# Reshaping a helical minibinder against a Caldilineaceae SRPBCC protein

We began with an 81-residue minibinder that laid its second helix across the target, an SRPBCC domain-containing protein from a Caldilineaceae bacterium, with the first and third helices on the flanks. Every structure and every verdict on binding here came from computation, not experiment.

The target: MSNASQQMERLSDREFVIKRTFAAARPLVWQAWSECEHLQHWWAPTDWSMPICKMDFRVGGTWHYCMKGLMPDGTEMESWGLTVYQEIVAPERFVALDQFADAAGNVSAEMPKMLNTVTFTALDDQTQVTSLTEFASGADLETVIKMGMEEGVTQSWDKLAAHLAQIRP

The starting binder: MDIENMTKKELKDLIFKLFMEILDNATKEMAKEPRFAFYMYNYAYTLSQGDDKDEEDLEELRKIVKTMAELLKKAKEKKKQ

This is the structural model for those sequences.
């Protein structure tokens, strides 16, 4: 389900913010961001899956996952991420460092790191999620924008909206 | 370019260079191609962390190079139009 209230804005040379209101109560939306059972349904872009998801959702814990998609010739490719949680104030916000990695959990020094602050604001029976992303440099932000970050996030957050619609009471 | 004799590191570095060239040549109509290029580079990074002599990994890396080269050629052709 598309959400016309989704807003995307560059806040500085190194900061980007995305806001969207989801039609689900905050406890459920919080769970959707903090549990592999939910993340495996929505995090990956359209036509990608998340066959491996290992999460220790606590300060100092990590989320190590594998996404799988197809190359143009129809063969599989994979992309690994490793997230470190720096702050968790349940169910209101968390701060996490998102990183690209390999299957062994080695973090790429060459790829951008993204410091995400995700805030969940209860609005009656709905939840506004605000994701603020800080990059190490303006060049990193420009690279990620050119890679289609806005479209990728929209695809994932549309999947989240559909997932929430299926599981809410 | 003769990719059959390149090491994993050389192939990964070439893939990164092609990725950056795709980003430099991408037009608004090509929003999907830069994203594919990004994921293929991330995949190449993963393959490069394994055994340097793994022939399946090397073959996969060479395929990624060829795919990236085709994407770059397409980007350059569209930019001329």

In the middle, binder F38 rested on target F100, M111 and M147, while binder Y39 sat among target P45, W48, M77 and S79. Helix 1 reached the target's E110, K146 and M147, and helix 3 lay near its M71 and P72. A script chose the mutations, always applying them to the best design so far, which I'll call the parent sequence.

## 1. R35M/Y39F/N42E/T67I

It seemed from the prediction that R35M/Y39F/N42E/T67I bound about as strongly as the parent sequence. In helix 2, M35 traded a salt bridge with target E151 for a backbone hydrogen bond with M147. F39 added target M67, and E42 kept its hydrogen bond to target S79 while reaching W80 and F100. In helix 3, I67 added target M71. Gains and losses may have cancelled, and we kept the parent sequence.

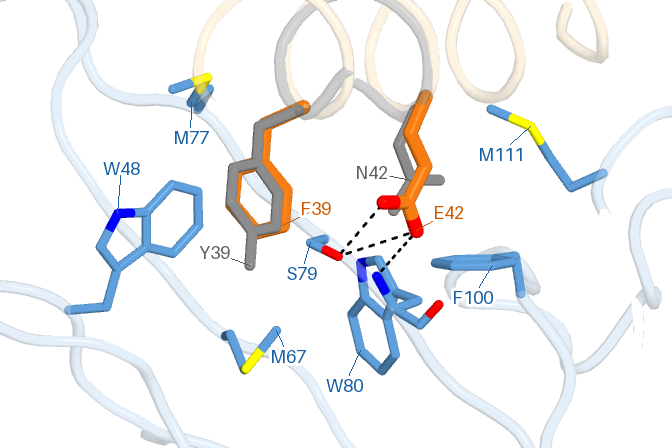
Y39F and N42E near target W48, M67, S79, W80 and F100, with old side chains gray, new ones orange and target residues blue. The close-ups each come from a single predicted structure, whose polar contacts are dashed; the text goes by what most predictions agree on, which may be fewer bonds.

## 2. F38V/Y43D/Y45F/T46N

What F38V/Y43D/Y45F/T46N produced was tighter predicted binding. All four lay in helix 2. The smaller V38 and D43 let go of target M111 and E78, respectively, while F45 spread onto target N106 and V107. Threonine 46 had only grazed the target, but asparagine settled against its W80 and D102 and hydrogen-bonded to the A103 backbone. A closer fit along this loop may have helped, though no single mutation could take the credit. We carried all four forward.

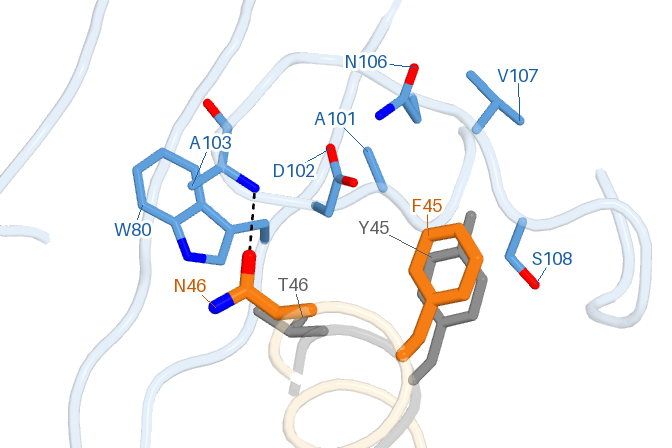
Y45F and T46N beside target W80, D102, A103, N106 and V107.

## 3. K12R/A31G/R35D/D43T

Applied to this binder, K12R/A31G/R35D/D43T was predicted to be highly detrimental. Salt bridges disappeared from position 12 to target E110 and from position 35 to target E151. G31 made no steady contact, and T43 exchanged packing on target M77 for a hydrogen bond to the E78 backbone. An aspartate near the acidic E151 may have been repelled, and glycine can loosen a helix. We discarded this design.

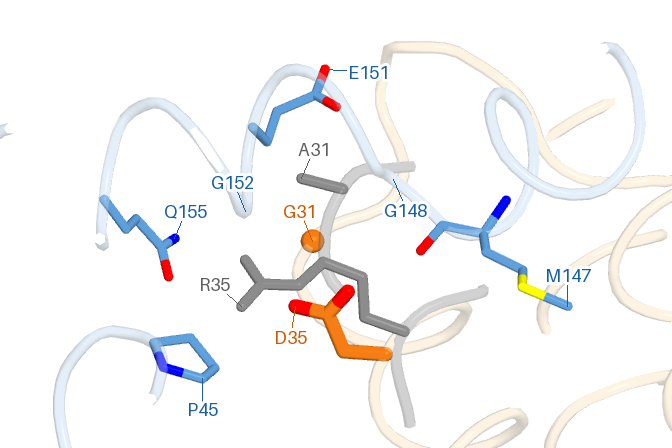
R35D and A31G near target M147, G148 and E151.

## 4. F36W/Y41V

The modelled interaction of F36W/Y41V lost strength against the parent sequence. Tryptophan kept target P72 and added M71. Valine, however, lost the tyrosine's hydrogen bond to target E110 and scarcely reached M111. Either the shortened side chain or the enlarged ring could have been responsible, and neither was kept.

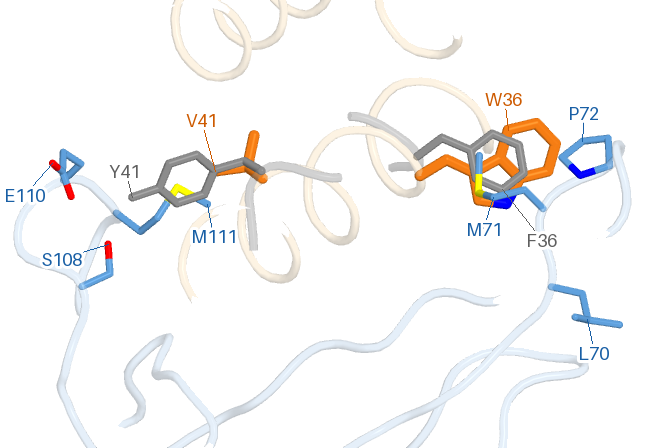
F36W and Y41V with target M71, P72, E110 and M111.

## 5. L23E/D24E/P34R/N46S

The L23E/D24E/P34R/N46S variant seemed, by computation, to bind far less strongly than the parent sequence. It could not be placed reliably on the target, so we had only the old contacts to go on. L23 and P34 had both covered target M147, D24 had paired with target K146, and N46 had held the target's A103 backbone. Putting two charges beside a greasy methionine was one plausible cause. The parent sequence stayed.

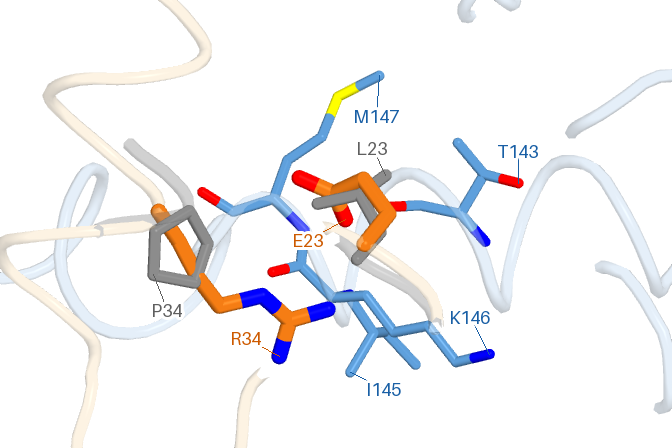
L23E and P34R near target K146 and M147, with the variant laid onto the earlier design's pose.

## 6. F36L

F36L produced tighter binding in the model. Where phenylalanine had touched only target P72, leucine touched both P72 and M77. Elsewhere, binder N46 gained a hydrogen bond to target E78, and binder I64 replaced M40 against target M71. Since this mutation came alone, it earned the credit, perhaps because a smaller aliphatic side chain nestled between proline and methionine more easily than a flat ring. This became the parent sequence.

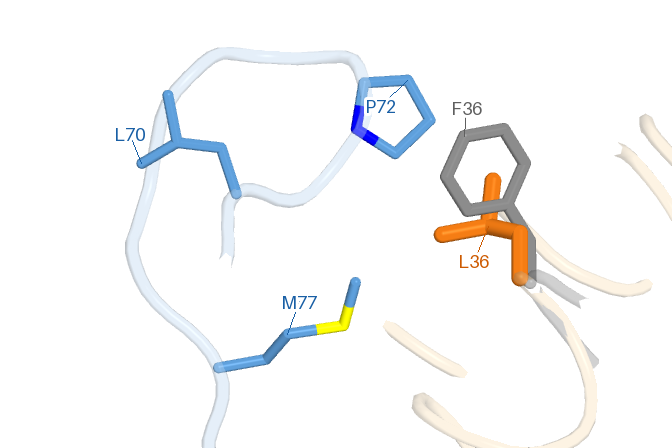
F36L among target L70, P72 and M77.

## 7. M40F

M40F was predicted to be severely detrimental to binding. Methionine had only brushed target M71 and M77, and phenylalanine pressed against both, which sounds attractive. But one helical turn away, binder L36 shifted off target P72 and M77 onto M71, and binder D24 lost its salt bridge. The ring probably crowded the patch and displaced its neighbour, so we kept methionine.

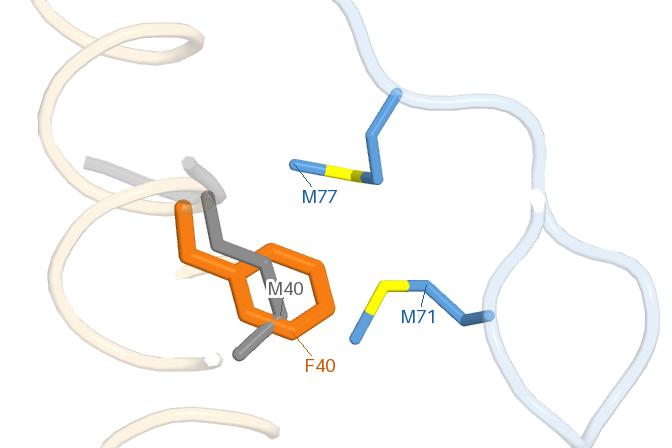
M40F facing target M71 and M77.

## 8. L36H/Y39D

With L36H/Y39D, the computed interaction lost a great deal of strength, and no trustworthy arrangement of the complex emerged. L36 had covered target P72 and M77, and Y39 had occupied the site formed by target P45, W48, M77 and S79. Burying polar groups on such largely nonpolar surfaces, especially a charged aspartate, would likely be costly. Both mutations were dropped.

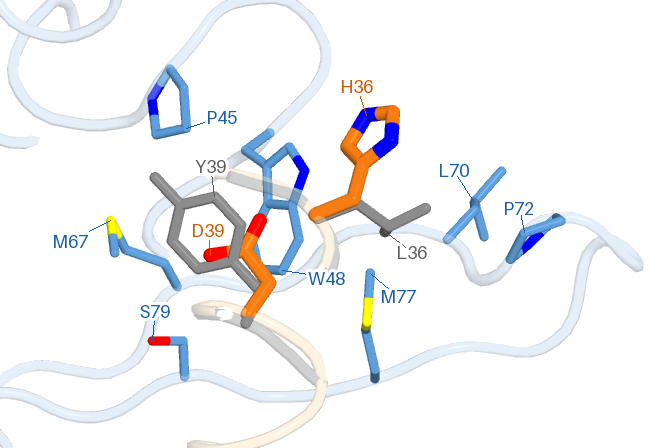
Y39D and L36H near target P45, W48, P72 and M77, with the variant superimposed on the earlier design's pose.

## 9. F19L/L23Y/Y39F/K63S

It seemed from the model that F19L/L23Y/Y39F/K63S bound less strongly than the parent sequence. In helix 1, L19 held target M111 but lost M147, while the larger Y23 added target T143. F39 again picked up target M67. In helix 3, S63 gave up the lysine's packing on target M71 and its salt bridge with D73. The changes on either flank could have explained the decline, and we kept none of the four.

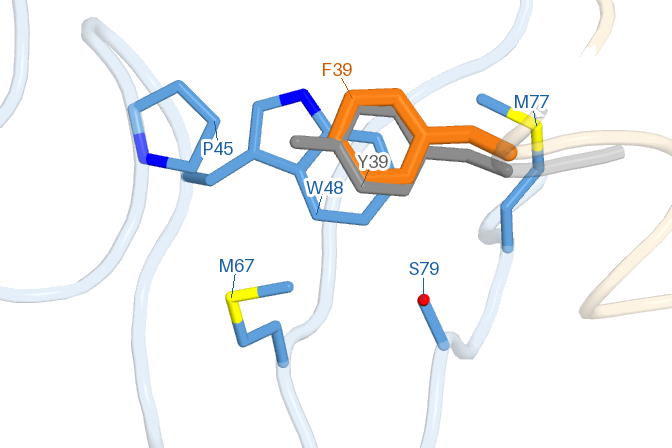
Y39F surrounded by target P45, W48, M67, M77 and S79.

## 10. P34G/M40A

What P34G/M40A gave us was essentially unaltered predicted binding. Glycine largely withdrew from target M147, where proline had rested, and alanine, like methionine before it, only skimmed target M77. Even the salt bridge from binder D24 to target K146 vanished without apparent cost. Position 40 thus appeared to tolerate shrinking much better than an added ring. The parent sequence stood.

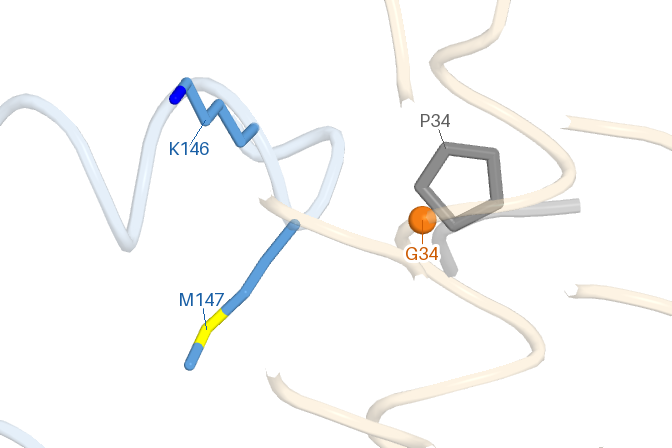
P34G beside target K146 and M147.

## 11. Q49K/E60K

On this binder, Q49K/E60K was predicted to be beneficial. In helix 2, glutamine 49 had simply leaned on target D102, whereas lysine formed a salt bridge with it. In helix 3, glutamate 60 had hardly engaged the target, whereas lysine hydrogen-bonded to its E76 backbone. Both mutations brought positive charge toward acidic residues, a reasonable explanation, though we couldn't separate their contributions. Both were carried forward.

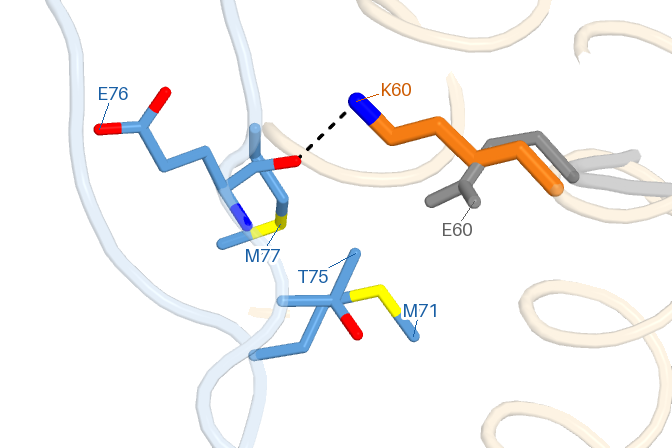
E60K near target M71, T75 and E76.

## 12. D43Y

The modelled interaction of D43Y roughly kept the strength of the parent sequence. The restored tyrosine lay on target M77 and E78, as aspartate had, but lacked its hydrogen bond to the E78 backbone. Binder K60 also lost its hydrogen bond, while binder R35 gained one to target Q155. Position 43 apparently accepted very different side chains, and aspartate stayed.

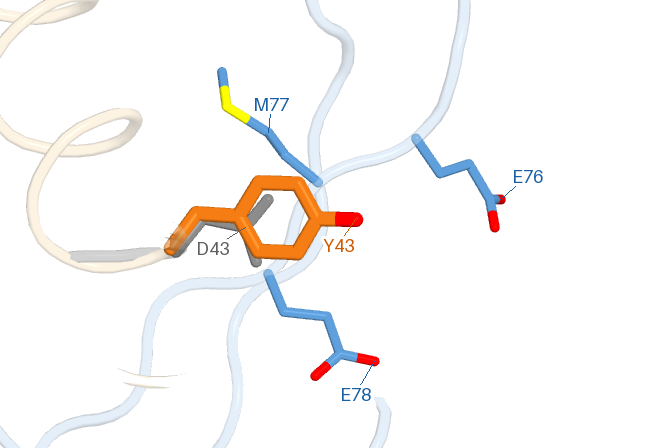
D43Y alongside target E76, M77 and E78.

## 13. R35N

The R35N variant appeared to bind about as strongly as the parent sequence in the prediction. Asparagine lost the packing on target G148 but preserved the backbone-to-backbone hydrogen bond with M147, which needs no particular side chain. The arginine was no longer paired with target E151 anyway, so its charge probably mattered little by now. We left R35 in place.

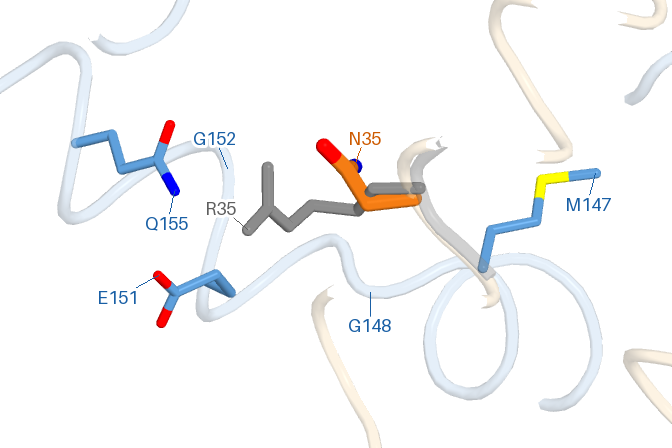
R35N near target M147, G148 and E151.

## 14. Y39F

On its own, Y39F left computed binding about where it was. Phenylalanine kept target P45, W48 and S79, and exchanged M67 for M77. That suggested the ring did the work and the hydroxyl was dispensable. It also made Y39F an unlikely culprit in design 9. We retained tyrosine.

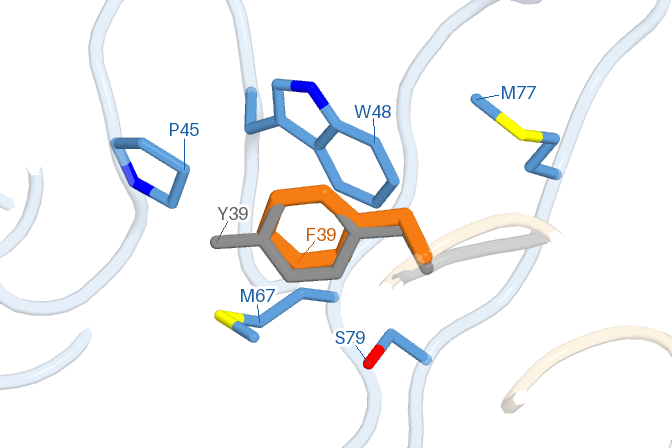
Y39F with target P45, W48, M67, M77 and S79.

## 15. P34I/F45Y/N46T/K60I

P34I/F45Y/N46T/K60I was predicted to be very damaging to binding. I34 still rested on target M147. Y45 gained a hydrogen bond to the target's V107 backbone but left A101 and D102, while T46 and I60 lost the hydrogen bonds to the target's A103 and E76 backbones. Two of these mutations reversed changes from design 2, so a poorer grip on that loop was a plausible contributor. We rejected the set.

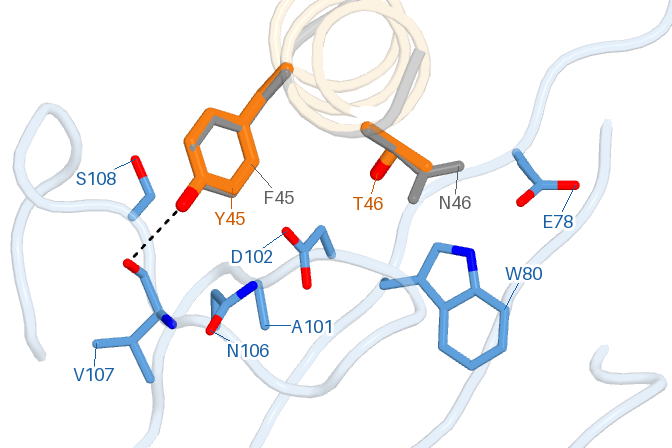
F45Y and N46T by target A101, D102, V107 and S108.

## 16. A31M/D43E/F45Q/I64Y

The predicted interaction of A31M/D43E/F45Q/I64Y fell far below that of the parent sequence. M31 and Y64 maintained the existing contacts with target E151 and M71, but E43 slipped away from target M77 and E78. Q45 hydrogen-bonded to target S108 and touched E110, abandoning A101, D102 and V107. A flexible amide was probably a poor substitute for the ring's broad surface, though it was not tested alone. Nothing was carried forward.

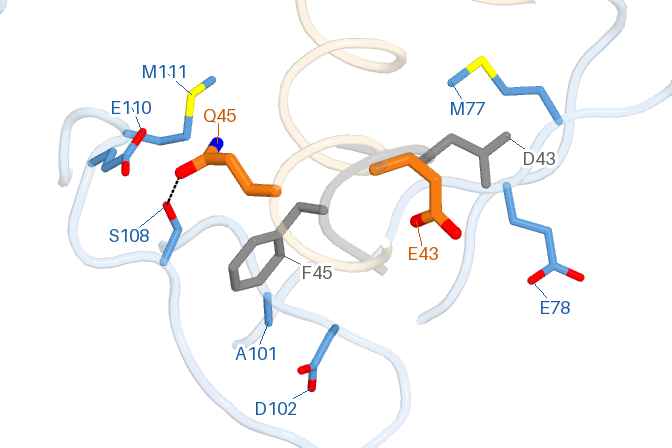
F45Q and D43E with target M77, E78, A101, D102 and S108.

## 17. P34Q/V38T/D43N/N46I

It seemed from the model that P34Q/V38T/D43N/N46I bound much less strongly than the parent sequence. Q34 added a hydrogen bond to the target's K146 backbone, and N43 kept the one to its E78 backbone. T38 retained target F100 and M147 but brought a hydroxyl to those nonpolar partners. I46 gained packing on target E78 and W80 while losing the hydrogen bond to A103. Those last two swaps may have mismatched their surroundings, but the contacts alone didn't explain so large a drop. We kept the parent sequence.

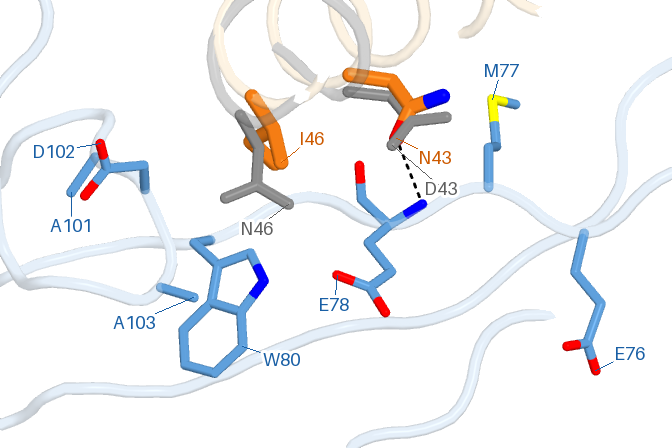
N46I and D43N near target M77, E78, W80, D102 and A103.

## 18. L23F

What L23F produced was weaker predicted binding. Phenylalanine kept leucine's contacts with target K146 and M147 and added T143, just as tyrosine had in design 9. Meanwhile, binder R35 left target G148, and binder T67 left target M71. Both aromatic substitutions appeared in weaker designs, suggesting that a ring here disturbed how the helices sat. Leucine stayed.

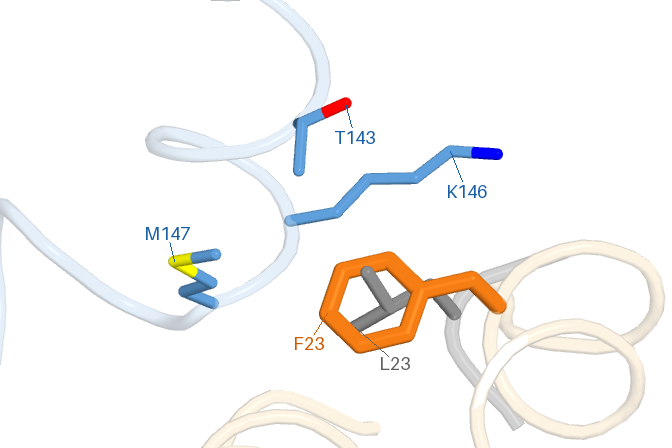
L23F against target T143, K146 and M147.

## What this target wants from a binder

The best design was design 11, which carried F36L/F38V/Y43D/Y45F/T46N/Q49K/E60K. It was predicted to bind far better than the start, with a confidently modelled interface.

Its sequence: MDIENMTKKELKDLIFKLFMEILDNATKEMAKEPRLAVYMYNDAFNLSKGDDKDEEDLEKLRKIVKTMAELLKKAKEKKKQ

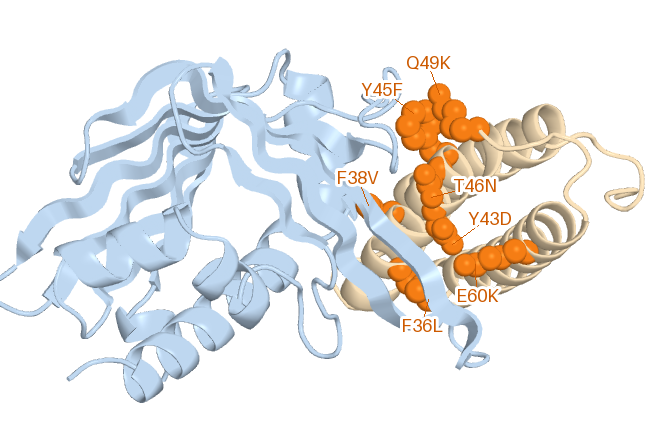
The final complex, with the target pale blue, the binder pale orange and side chains that differ from the start as orange spheres.

The predictions favored a nonpolar centre on helix 2, with leucine at 36 against target P72 and M77 and either aromatic tested, tyrosine or phenylalanine, at 39 beside target W48. On helix 1, they favored leucine at 23 over a ring. Positions 35 and 43 allowed more freedom.

With less certainty, because these changed in groups, they favored valine at 38, tyrosine at 41 and phenylalanine at 45. They also favored asparagine at 46 to reach the target's A103 backbone, and lysines at 49 and 60 facing its acidic D102 and E76. Every later design that replaced F45 or N46 fared far worse in the model.

The predictions argued against aromatic bulk at binder positions 23 and 40 and, more tentatively, against polar or charged groups facing the target's methionines and W48. Above all, they favored side chains that fitted the available space, since a larger one could touch more of the target and still weaken the modelled interaction.